# Minibinder design against a DUF6841 domain-containing protein

The site on this Flavobacteriales DUF6841 domain-containing protein posed a problem of mixed chemistry. Aromatic and aliphatic side chains lay among charged and polar ones on a set of strands and their loops, so a binder had to cover greasy patches without leaving polar groups short of partners. All structures and outcomes here came from a prediction model's reading of the interface, and none was measured in a lab.

Target sequence: MVRRLILLLLFITLVSCDSKSDLKVDSTIEQTFTNYVEYWSDGDFDKIVNDIYGVPFVLYNQDSTVVMNTEKEVKDFLISAFETLDSNNYGYSIRNKWEHFKSDKNLSIIEMNFTRYLKDSTIMGASERSTSYILRKYNGNHKIVGMIPHTPISE

Starting minibinder, 93 residues: MDKEEIVKKLKEKLGLEDFEVEPLKLDLDDVVLDEDFDTVYFTLDGEKKEVEDAEIVIFNIYEILEDGKKLIAYAIAVVSKDGELFPKRPELI

A model of the two together, with the target as the first chain:
Amino acid sequence: MVRRLILLLLFITLVSCDSKSDLKVDSTIEQTFTNYVEYWSDGDFDKIVNDIYGVPFVLYNQDSTVVMNTEKEVKDFLISAFETLDSNNYGYSIRNKWEHFKSDKNLSIIEMNFTRYLKDSTIMGASERSTSYILRKYNGNHKIVGMIPHTPISE
Amino acid sequence: MDKEEIVKKLKEKLGLEDFEVEPLKLDLDDVVLDEDFDTVYFTLDGEKKEVEDAEIVIFNIYEILEDGKKLIAYAIAVVSKDGELFPKRPELI
């Protein structure tokens, strides 16, 4: 039964790649976000710091902007955020939909809608959460360098 | 481009005259490399769009209250050099 849950998560990811006439997300960005959702769900902060986020990294909260200039600052932020989630029985996240705004100057914005689930697979907090991500291309790879949690991270 | 004019156009196009709308400033030197306009590729209402000399802007939308305001939604839009606005439908928060 555990193996069927893993296959269901993979199926959900495939359904999120609808073949309608929408602009397809660049495959390298799509892989980055597939990995990001997986790493976040597994609490794998080292992989997020090393492979997903770029520094300087900027968090745009409703009332403040936080600039993290080092990998250590990013890691400390991720640890603190995950400790809060874990203390509230966080299980995993699933991407519901996303949209891509691509610029010729290697800037991208991804609008992502996702749902958090508790370890028992019931919904954690808001049923739909929205975050905008700012991506820059570094040496052929895209990294997330900015985050706008429209639905606050701590909710 | 004049931020007040863009906000006015956004409010008119989305019917937000009774709301406060404020653009999010994204042009930090260490994160966003270019404030110059560029070609932006996106999807609007199921159709591919390609807008030359454009900028991507995010707007916070507030409900006006007697003793303050409440953030209720956001919208992302593409804005051309000539001030043409391509807004996505607002997303509730």

Each mutant was made from the parent sequence, meaning the best design up to that point, and compared with it. Target residues are labelled as such, and all others belong to the binder.

Mutant 1. Y41->H + Y74->M was disfavored by the calculation. In strand 2, H41 kept tyrosine's backbone pairing with target K102 and its hydrogen bond to target D104, but lost the packing against both. In strand 5, Y74 had hydrogen-bonded to target E111 and rested against target E111, S130 and H150, whereas methionine retained only the histidine contact. Either loss could have mattered.

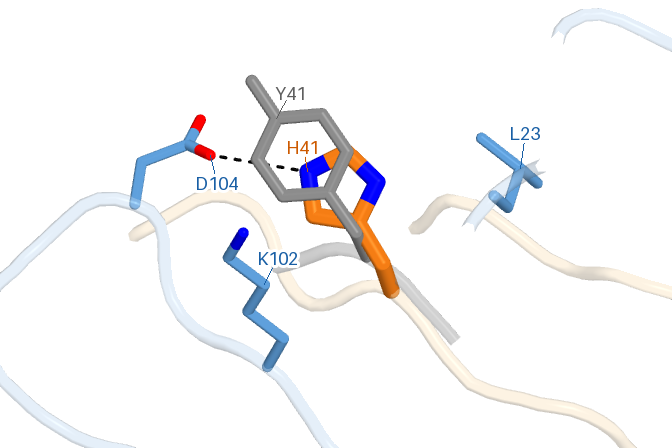
Y41->H near target L23, K102 and D104, with the old side chain gray, the new one orange and target residues blue. In every panel, a dashed line is a polar contact in that particular model; a bond that most other predictions lack is treated as absent in the text.

Mutant 2. F37->L + I76->Y ranked lower. Loop position 37 merely exchanged a glancing contact with target K105 for one with target S103. In strand 5, Y76 preserved isoleucine's contacts with target F101 and E111, reached target I109 and hydrogen-bonded to target S132. These gains did not explain the decline.

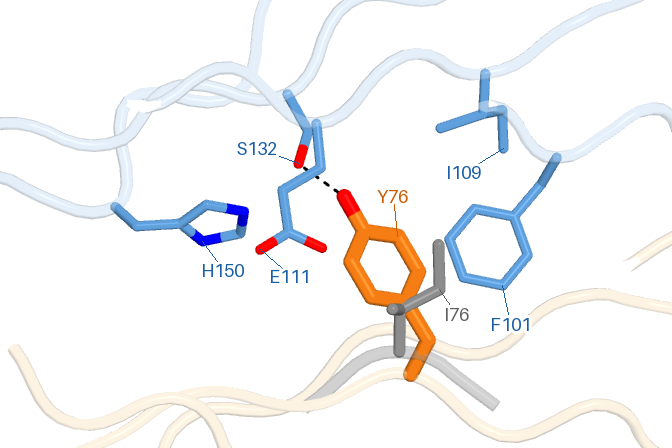
I76->Y with target F101, I109, E111, S132 and H150.

Mutant 3. F42->Y + L71->M was predicted to weaken binding sharply. F42, in strand 2, had lain against target F101, and L71, in strand 5, against target Q62. Although both substitutions were conservative, the model could no longer place the binder reliably, leaving no new contacts to interpret.

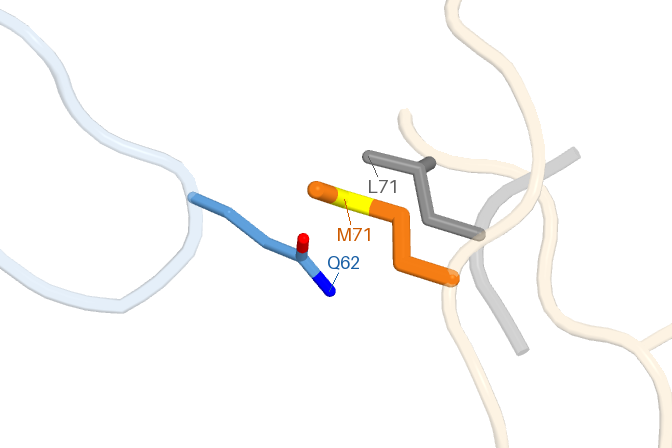
L71->M overlaid on the parent complex near target Q62.

Mutant 4. With D30->E + V40->A, predicted affinity fell steeply. Loop residue D30 had only grazed target V67, as V40 in strand 2 had grazed target K102. No dependable binding mode emerged. Alanine suits strands less well than valine, so the cost may have arisen partly within the binder.

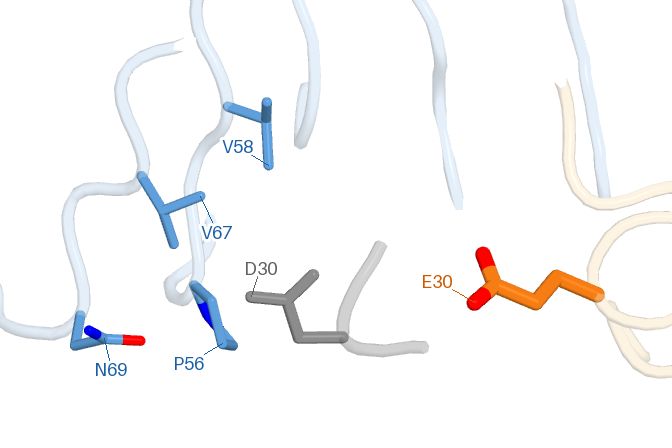
D30->E overlaid on the parent complex near target P56, V58, V67 and N69.

Mutant 5. V40->H + F42->L ranked far lower. These strand 2 edits flanked Y41, whose backbone paired with target K102. One put a polar ring in place of valine, and the other removed the aromatic ring that met target F101. Disturbance of this strand was a plausible cause, but the docking was too uncertain to show it.

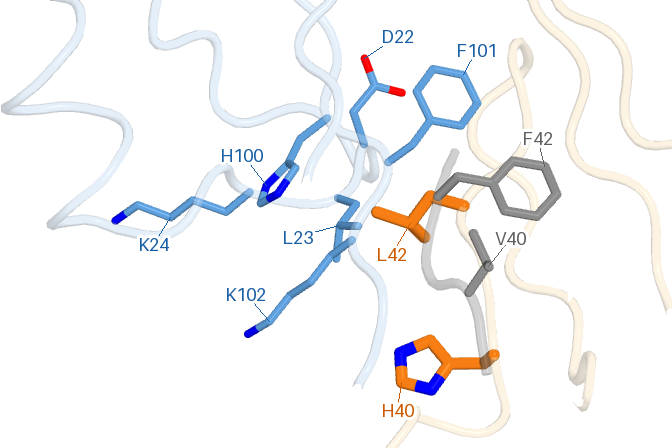
V40->H + F42->L overlaid on the parent complex near target D22, L23, K24, H100, F101 and K102.

Mutant 6. The calculation strongly disfavored D34->P + Y74->Q. Loop position 34 lost its faint contact with target R136. Q74 touched target H150 and formed a backbone hydrogen bond with it, but like M74 it gave up target E111 and S130. The binder moved, bringing I58 onto target I148 while L24 left that residue and I93 left target H150.

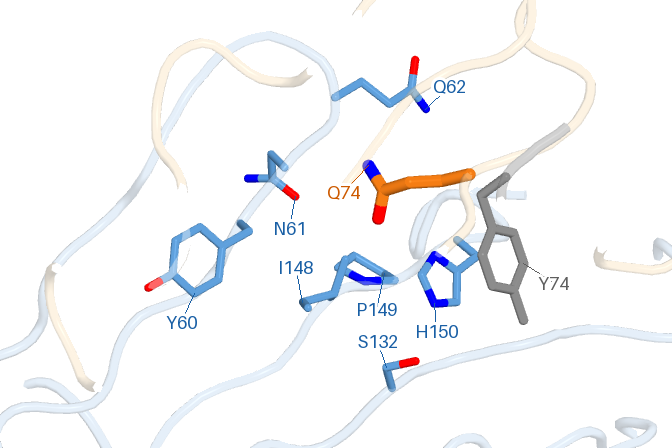
Y74->Q with target Y60, Q62, S132, I148 and H150 among the residues drawn.

Mutant 7. L24->V + I76->F was predicted to destabilize the complex severely. Loop residue L24 had covered target I148, and I76 had sat against target F101 and E111. The edits shortened one hydrophobic side chain and enlarged the other, possibly spoiling the fit at either place, but no trustworthy arrangement was obtained.

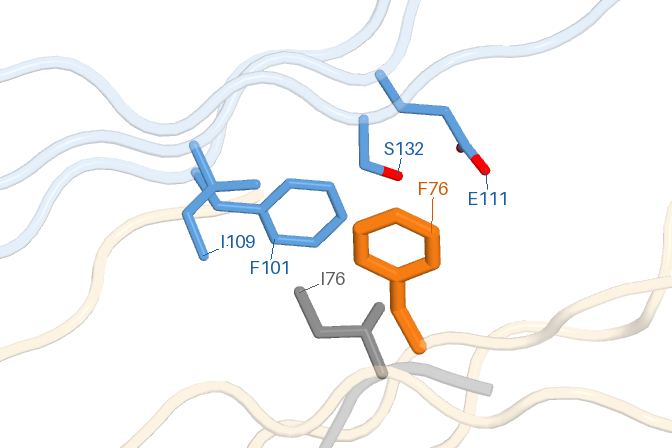
I76->F with target F101, I109, E111 and S132.

Mutant 8. L33->D + G46->P ranked far below the parent sequence. In the loops, L33 had leaned on target R136 and G46 had brushed target S21. Aspartate might have paired with the arginine, yet the model found no convincing complex. Lost nonpolar surface or proline's restriction of the backbone could have been responsible.

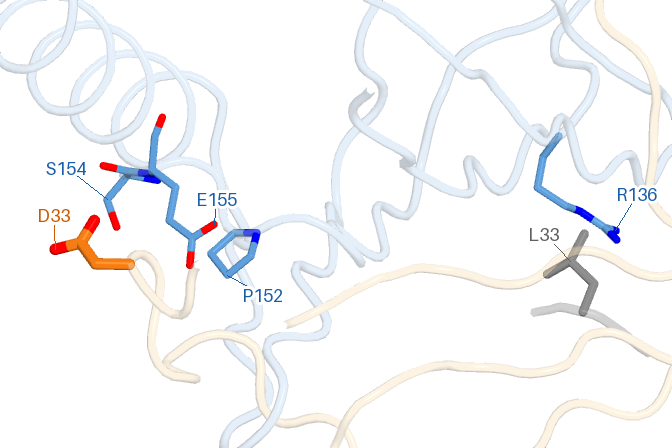
L33->D overlaid on the parent complex near target R136, P152, S154 and E155.

Mutant 9. Predicted affinity dropped heavily with D38->P + F42->R. Loop residue D38 had contacted target D104 and K105, placing two negative charges close together. Proline removed that repulsion but stiffened the loop, while arginine put a charge where phenylalanine had met target F101. The binder's position was left unresolved.

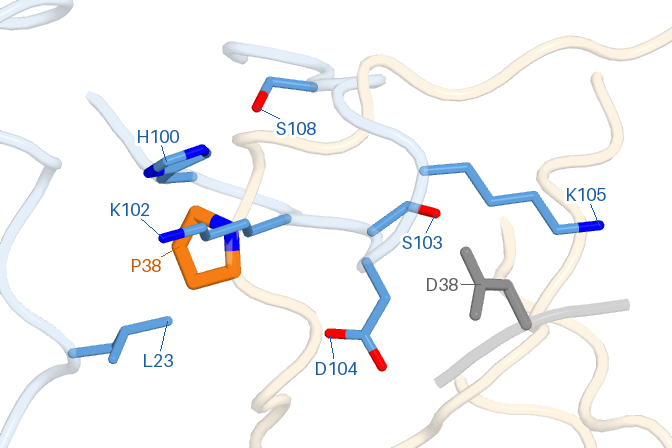
D38->P overlaid on the parent complex, with target K102, S103, D104 and K105 among the residues drawn.

Mutant 10. F42->R + I76->P was strongly disfavored, again without a reliable complex. Both original side chains had contacted target F101. Arginine was probably a poor partner for that nonpolar patch, and proline, which lacks a backbone NH, may have disrupted strand 5.

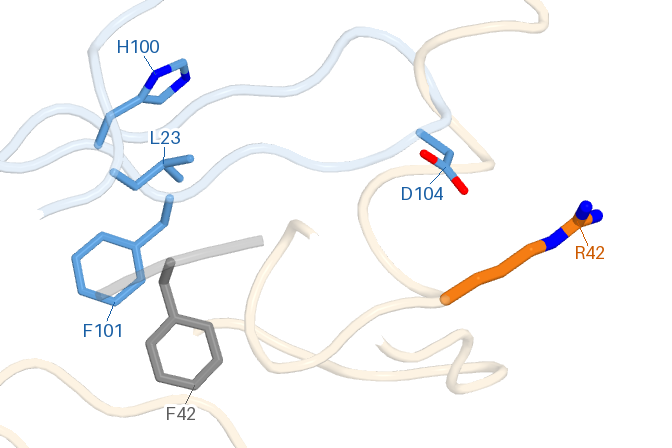
F42->R overlaid on the parent complex near target L23, H100, F101 and D104.

Mutant 11. V31->L + K48->D was predicted to strengthen binding and became the parent sequence. Loop residue V31 had touched target V58, whereas the longer leucine reached target L107, R136 and V145. In strand 3, position 48 traded packing against target L23 for contact and a salt bridge with target K24. As the binder resettled, L26 gained target I134 and Y41 stopped resting on target D104. Wider hydrophobic coverage and the new charge pair could each have helped.

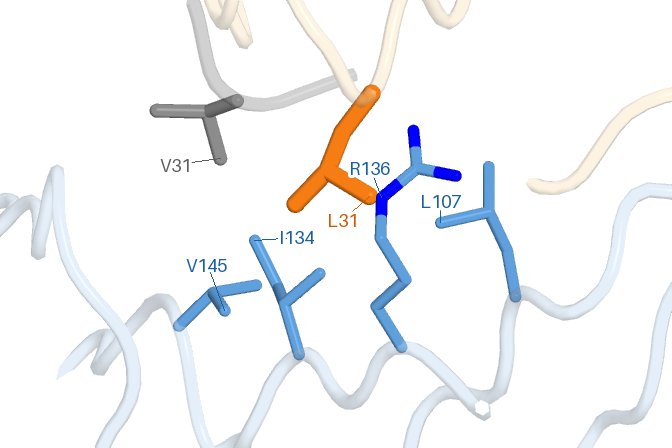
V31->L with target L107, I134, R136 and V145, the old binder superposed on the new complex.

Mutant 12. F37->W + K88->V ranked much lower. Tryptophan reached target L107, where phenylalanine had only skimmed target K105. Loop residue V88 stayed against target F101 but could not reproduce lysine's salt bridge with target E99. The binder shifted, and D38 lost hydrogen bonds to target S103 and the target D104 backbone, along with its repulsion from the latter residue. The polar losses may have outweighed the gains.

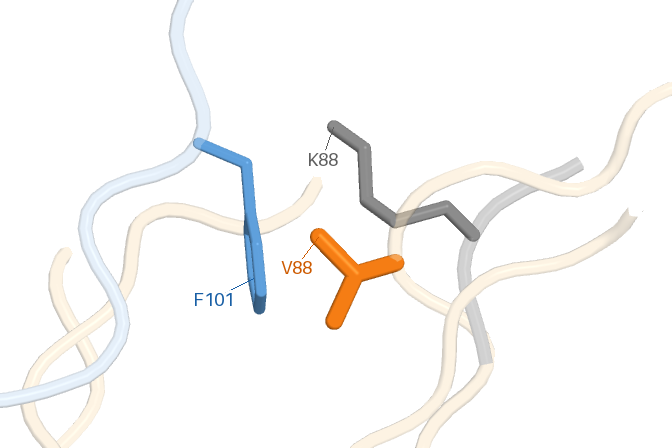
K88->V with target F101, the old binder superposed on the new complex.

Mutant 13. Predicted affinity rose with L24->M + V32->T, and both edits were carried forward. The long, flexible methionine kept leucine's contact with target I148 and added target Y60, plausibly covering that hydrophobic patch better. In the same loop, T32 made a backbone hydrogen bond with target R136, where valine had had no lasting contact. I58 gained target I109, and the backbone hydrogen bond of D36 moved from target K105 to target N106. D38 was no longer close to the like charge of target D104, though T39 lost its backbone pairing with that residue.

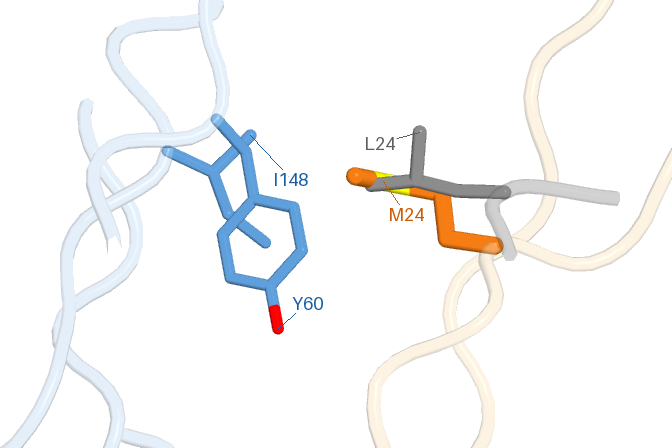
L24->M with target Y60 and I148.

Mutant 14. T32->A + F42->Y ranked below the new parent sequence. A32 kept the backbone hydrogen bond with target R136, so that bond did not require threonine, and it also touched target P56. Y42 remained against target F101. Elsewhere, L31 gained target I134, L33 met target R136 and T39 paired with target D104 again. D36 lost target N106, I58 lost target I109 and K88 lost packing against target E99. This exchange offered no clear cause.

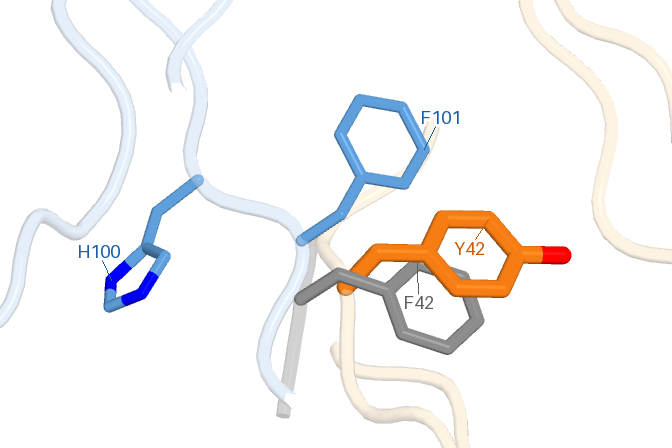
F42->Y with target H100 and F101.

Mutant 15. E35->R + Y74->F was predicted to weaken binding greatly. Loop residue E35 had lain against target K105 and made a backbone hydrogen bond with target N106. Arginine held neither, perhaps because the lysine repelled it. Lacking the hydroxyl, F74 lost target E111 and S130 and kept only target H150, while K88 formed a salt bridge with target E111.

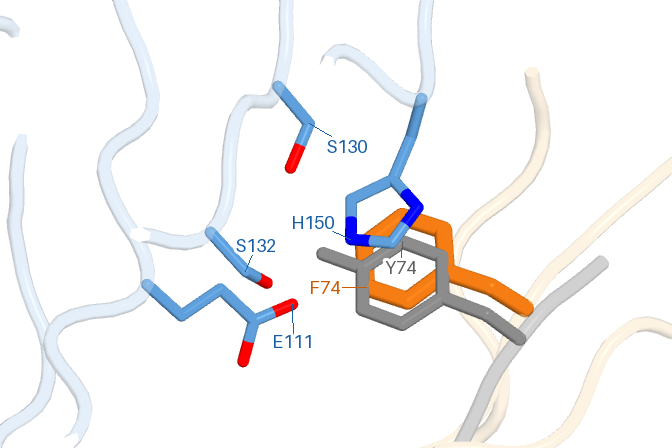
Y74->F with target E111, S130, S132 and H150.

Mutant 16. The calculation heavily disfavored D36->N + T39->D. N36 lost aspartate's backbone hydrogen bond with target N106, while D39, like threonine, only grazed target K102 and S103. The binder moved, costing D38 its hydrogen bond to target S103, Y41 its packing against target K102 and I58 its contact with target I109. Relocating a negative charge may have rearranged this loop.

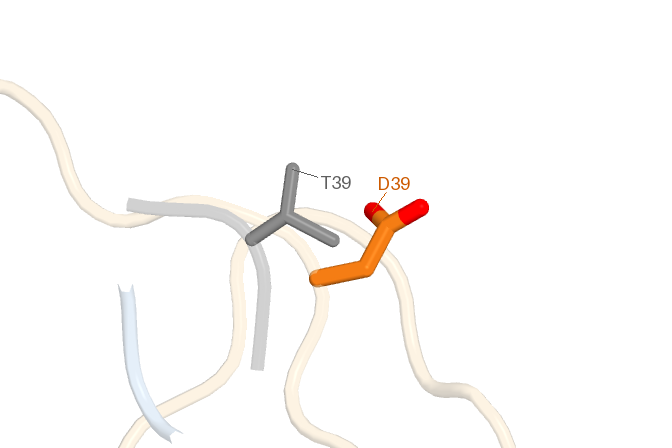
T39->D, with no target residue near enough to be drawn.

Mutant 17. T39->Y + I76->F ranked far lower. Y39 made only faint contact with target S103 and D104. F76 added target I109 and S132 to isoleucine's contacts, much as Y76 had. In the displaced binder, L31, F37 and K88 gained partners, but M24 left target Y60, L33 left target L107 and D36 lost target N106. Extra bulk may have pushed the loops out of place.

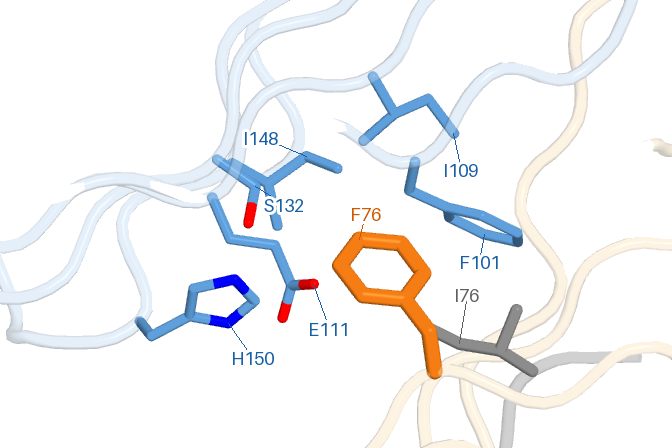
I76->F with target F101, I109, E111, S132, I148 and H150.

Mutant 18. L26->F + L31->Y was predicted to destabilize the complex markedly. Loop residue F26 added target I148 to leucine's contacts with target Y60 and I134. Y31 kept target V145, gave up target V58, gained target L107 and I134, and replaced packing against target Y60 with a hydrogen bond. It also made a backbone hydrogen bond with target R136. T39 and Y41 regained target D104, but M24, L33 and D36 suffered the same losses as in mutant 17, suggesting that the rings crowded the loop.

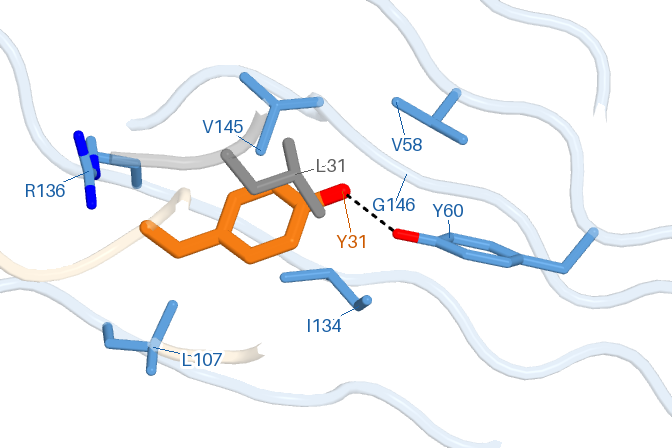
L31->Y with target V58, Y60, L107, I134, R136, V145 and G146.

Mutant 13 was the best design overall, carrying L24->M + V31->L + V32->T + K48->D. It ranked far higher than the starting design, and its interface was predicted with confidence.

Final sequence: MDKEEIVKKLKEKLGLEDFEVEPMKLDLDDLTLDEDFDTVYFTLDGEDKEVEDAEIVIFNIYEILEDGKKLIAYAIAVVSKDGELFPKRPELI

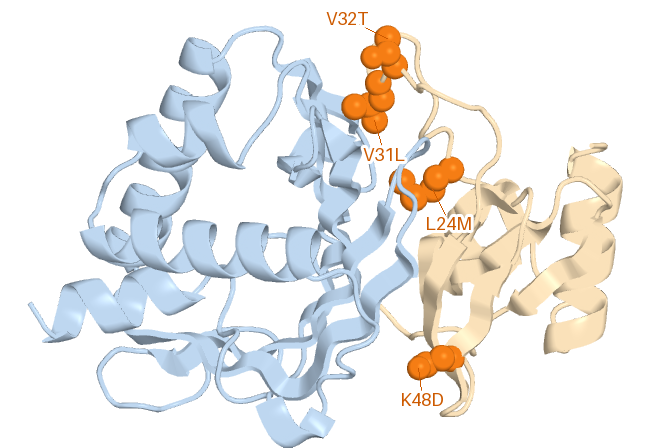
The final complex, with the target pale blue, the binder pale orange and side chains that differ from the start as orange spheres.

The predictions favored aliphatic side chains over the patch formed by target V58, Y60, I134, V145 and I148, supplied by M24, L26, L28 and L31. A second hydrophobic group, F42, I56, I76 and V78, surrounded target F101, with I56 and I58 against target I109. Because edits came in pairs, these preferences were inferences and no single edit could take the credit.

Among polar contacts, the favored designs kept tyrosine at 74 for target E111, lysine at 88 for target E99, and the backbone pairing of Y41 with target K102. The best also held target R136 through T32, and target residues S103 to N106 through the acidic loop residues E35, D36 and D38. The case for D48 was less certain, since it ended up near the like charge of target D22 without its earlier salt bridge.

The predictions argued against aromatic rings at 26, 31 and 76, replacement of F42 or Y74, new prolines, and charge changes in the acidic loop. Added contacts at an edited position often came with a lower rank, especially when neighboring loops lost their hold on the target.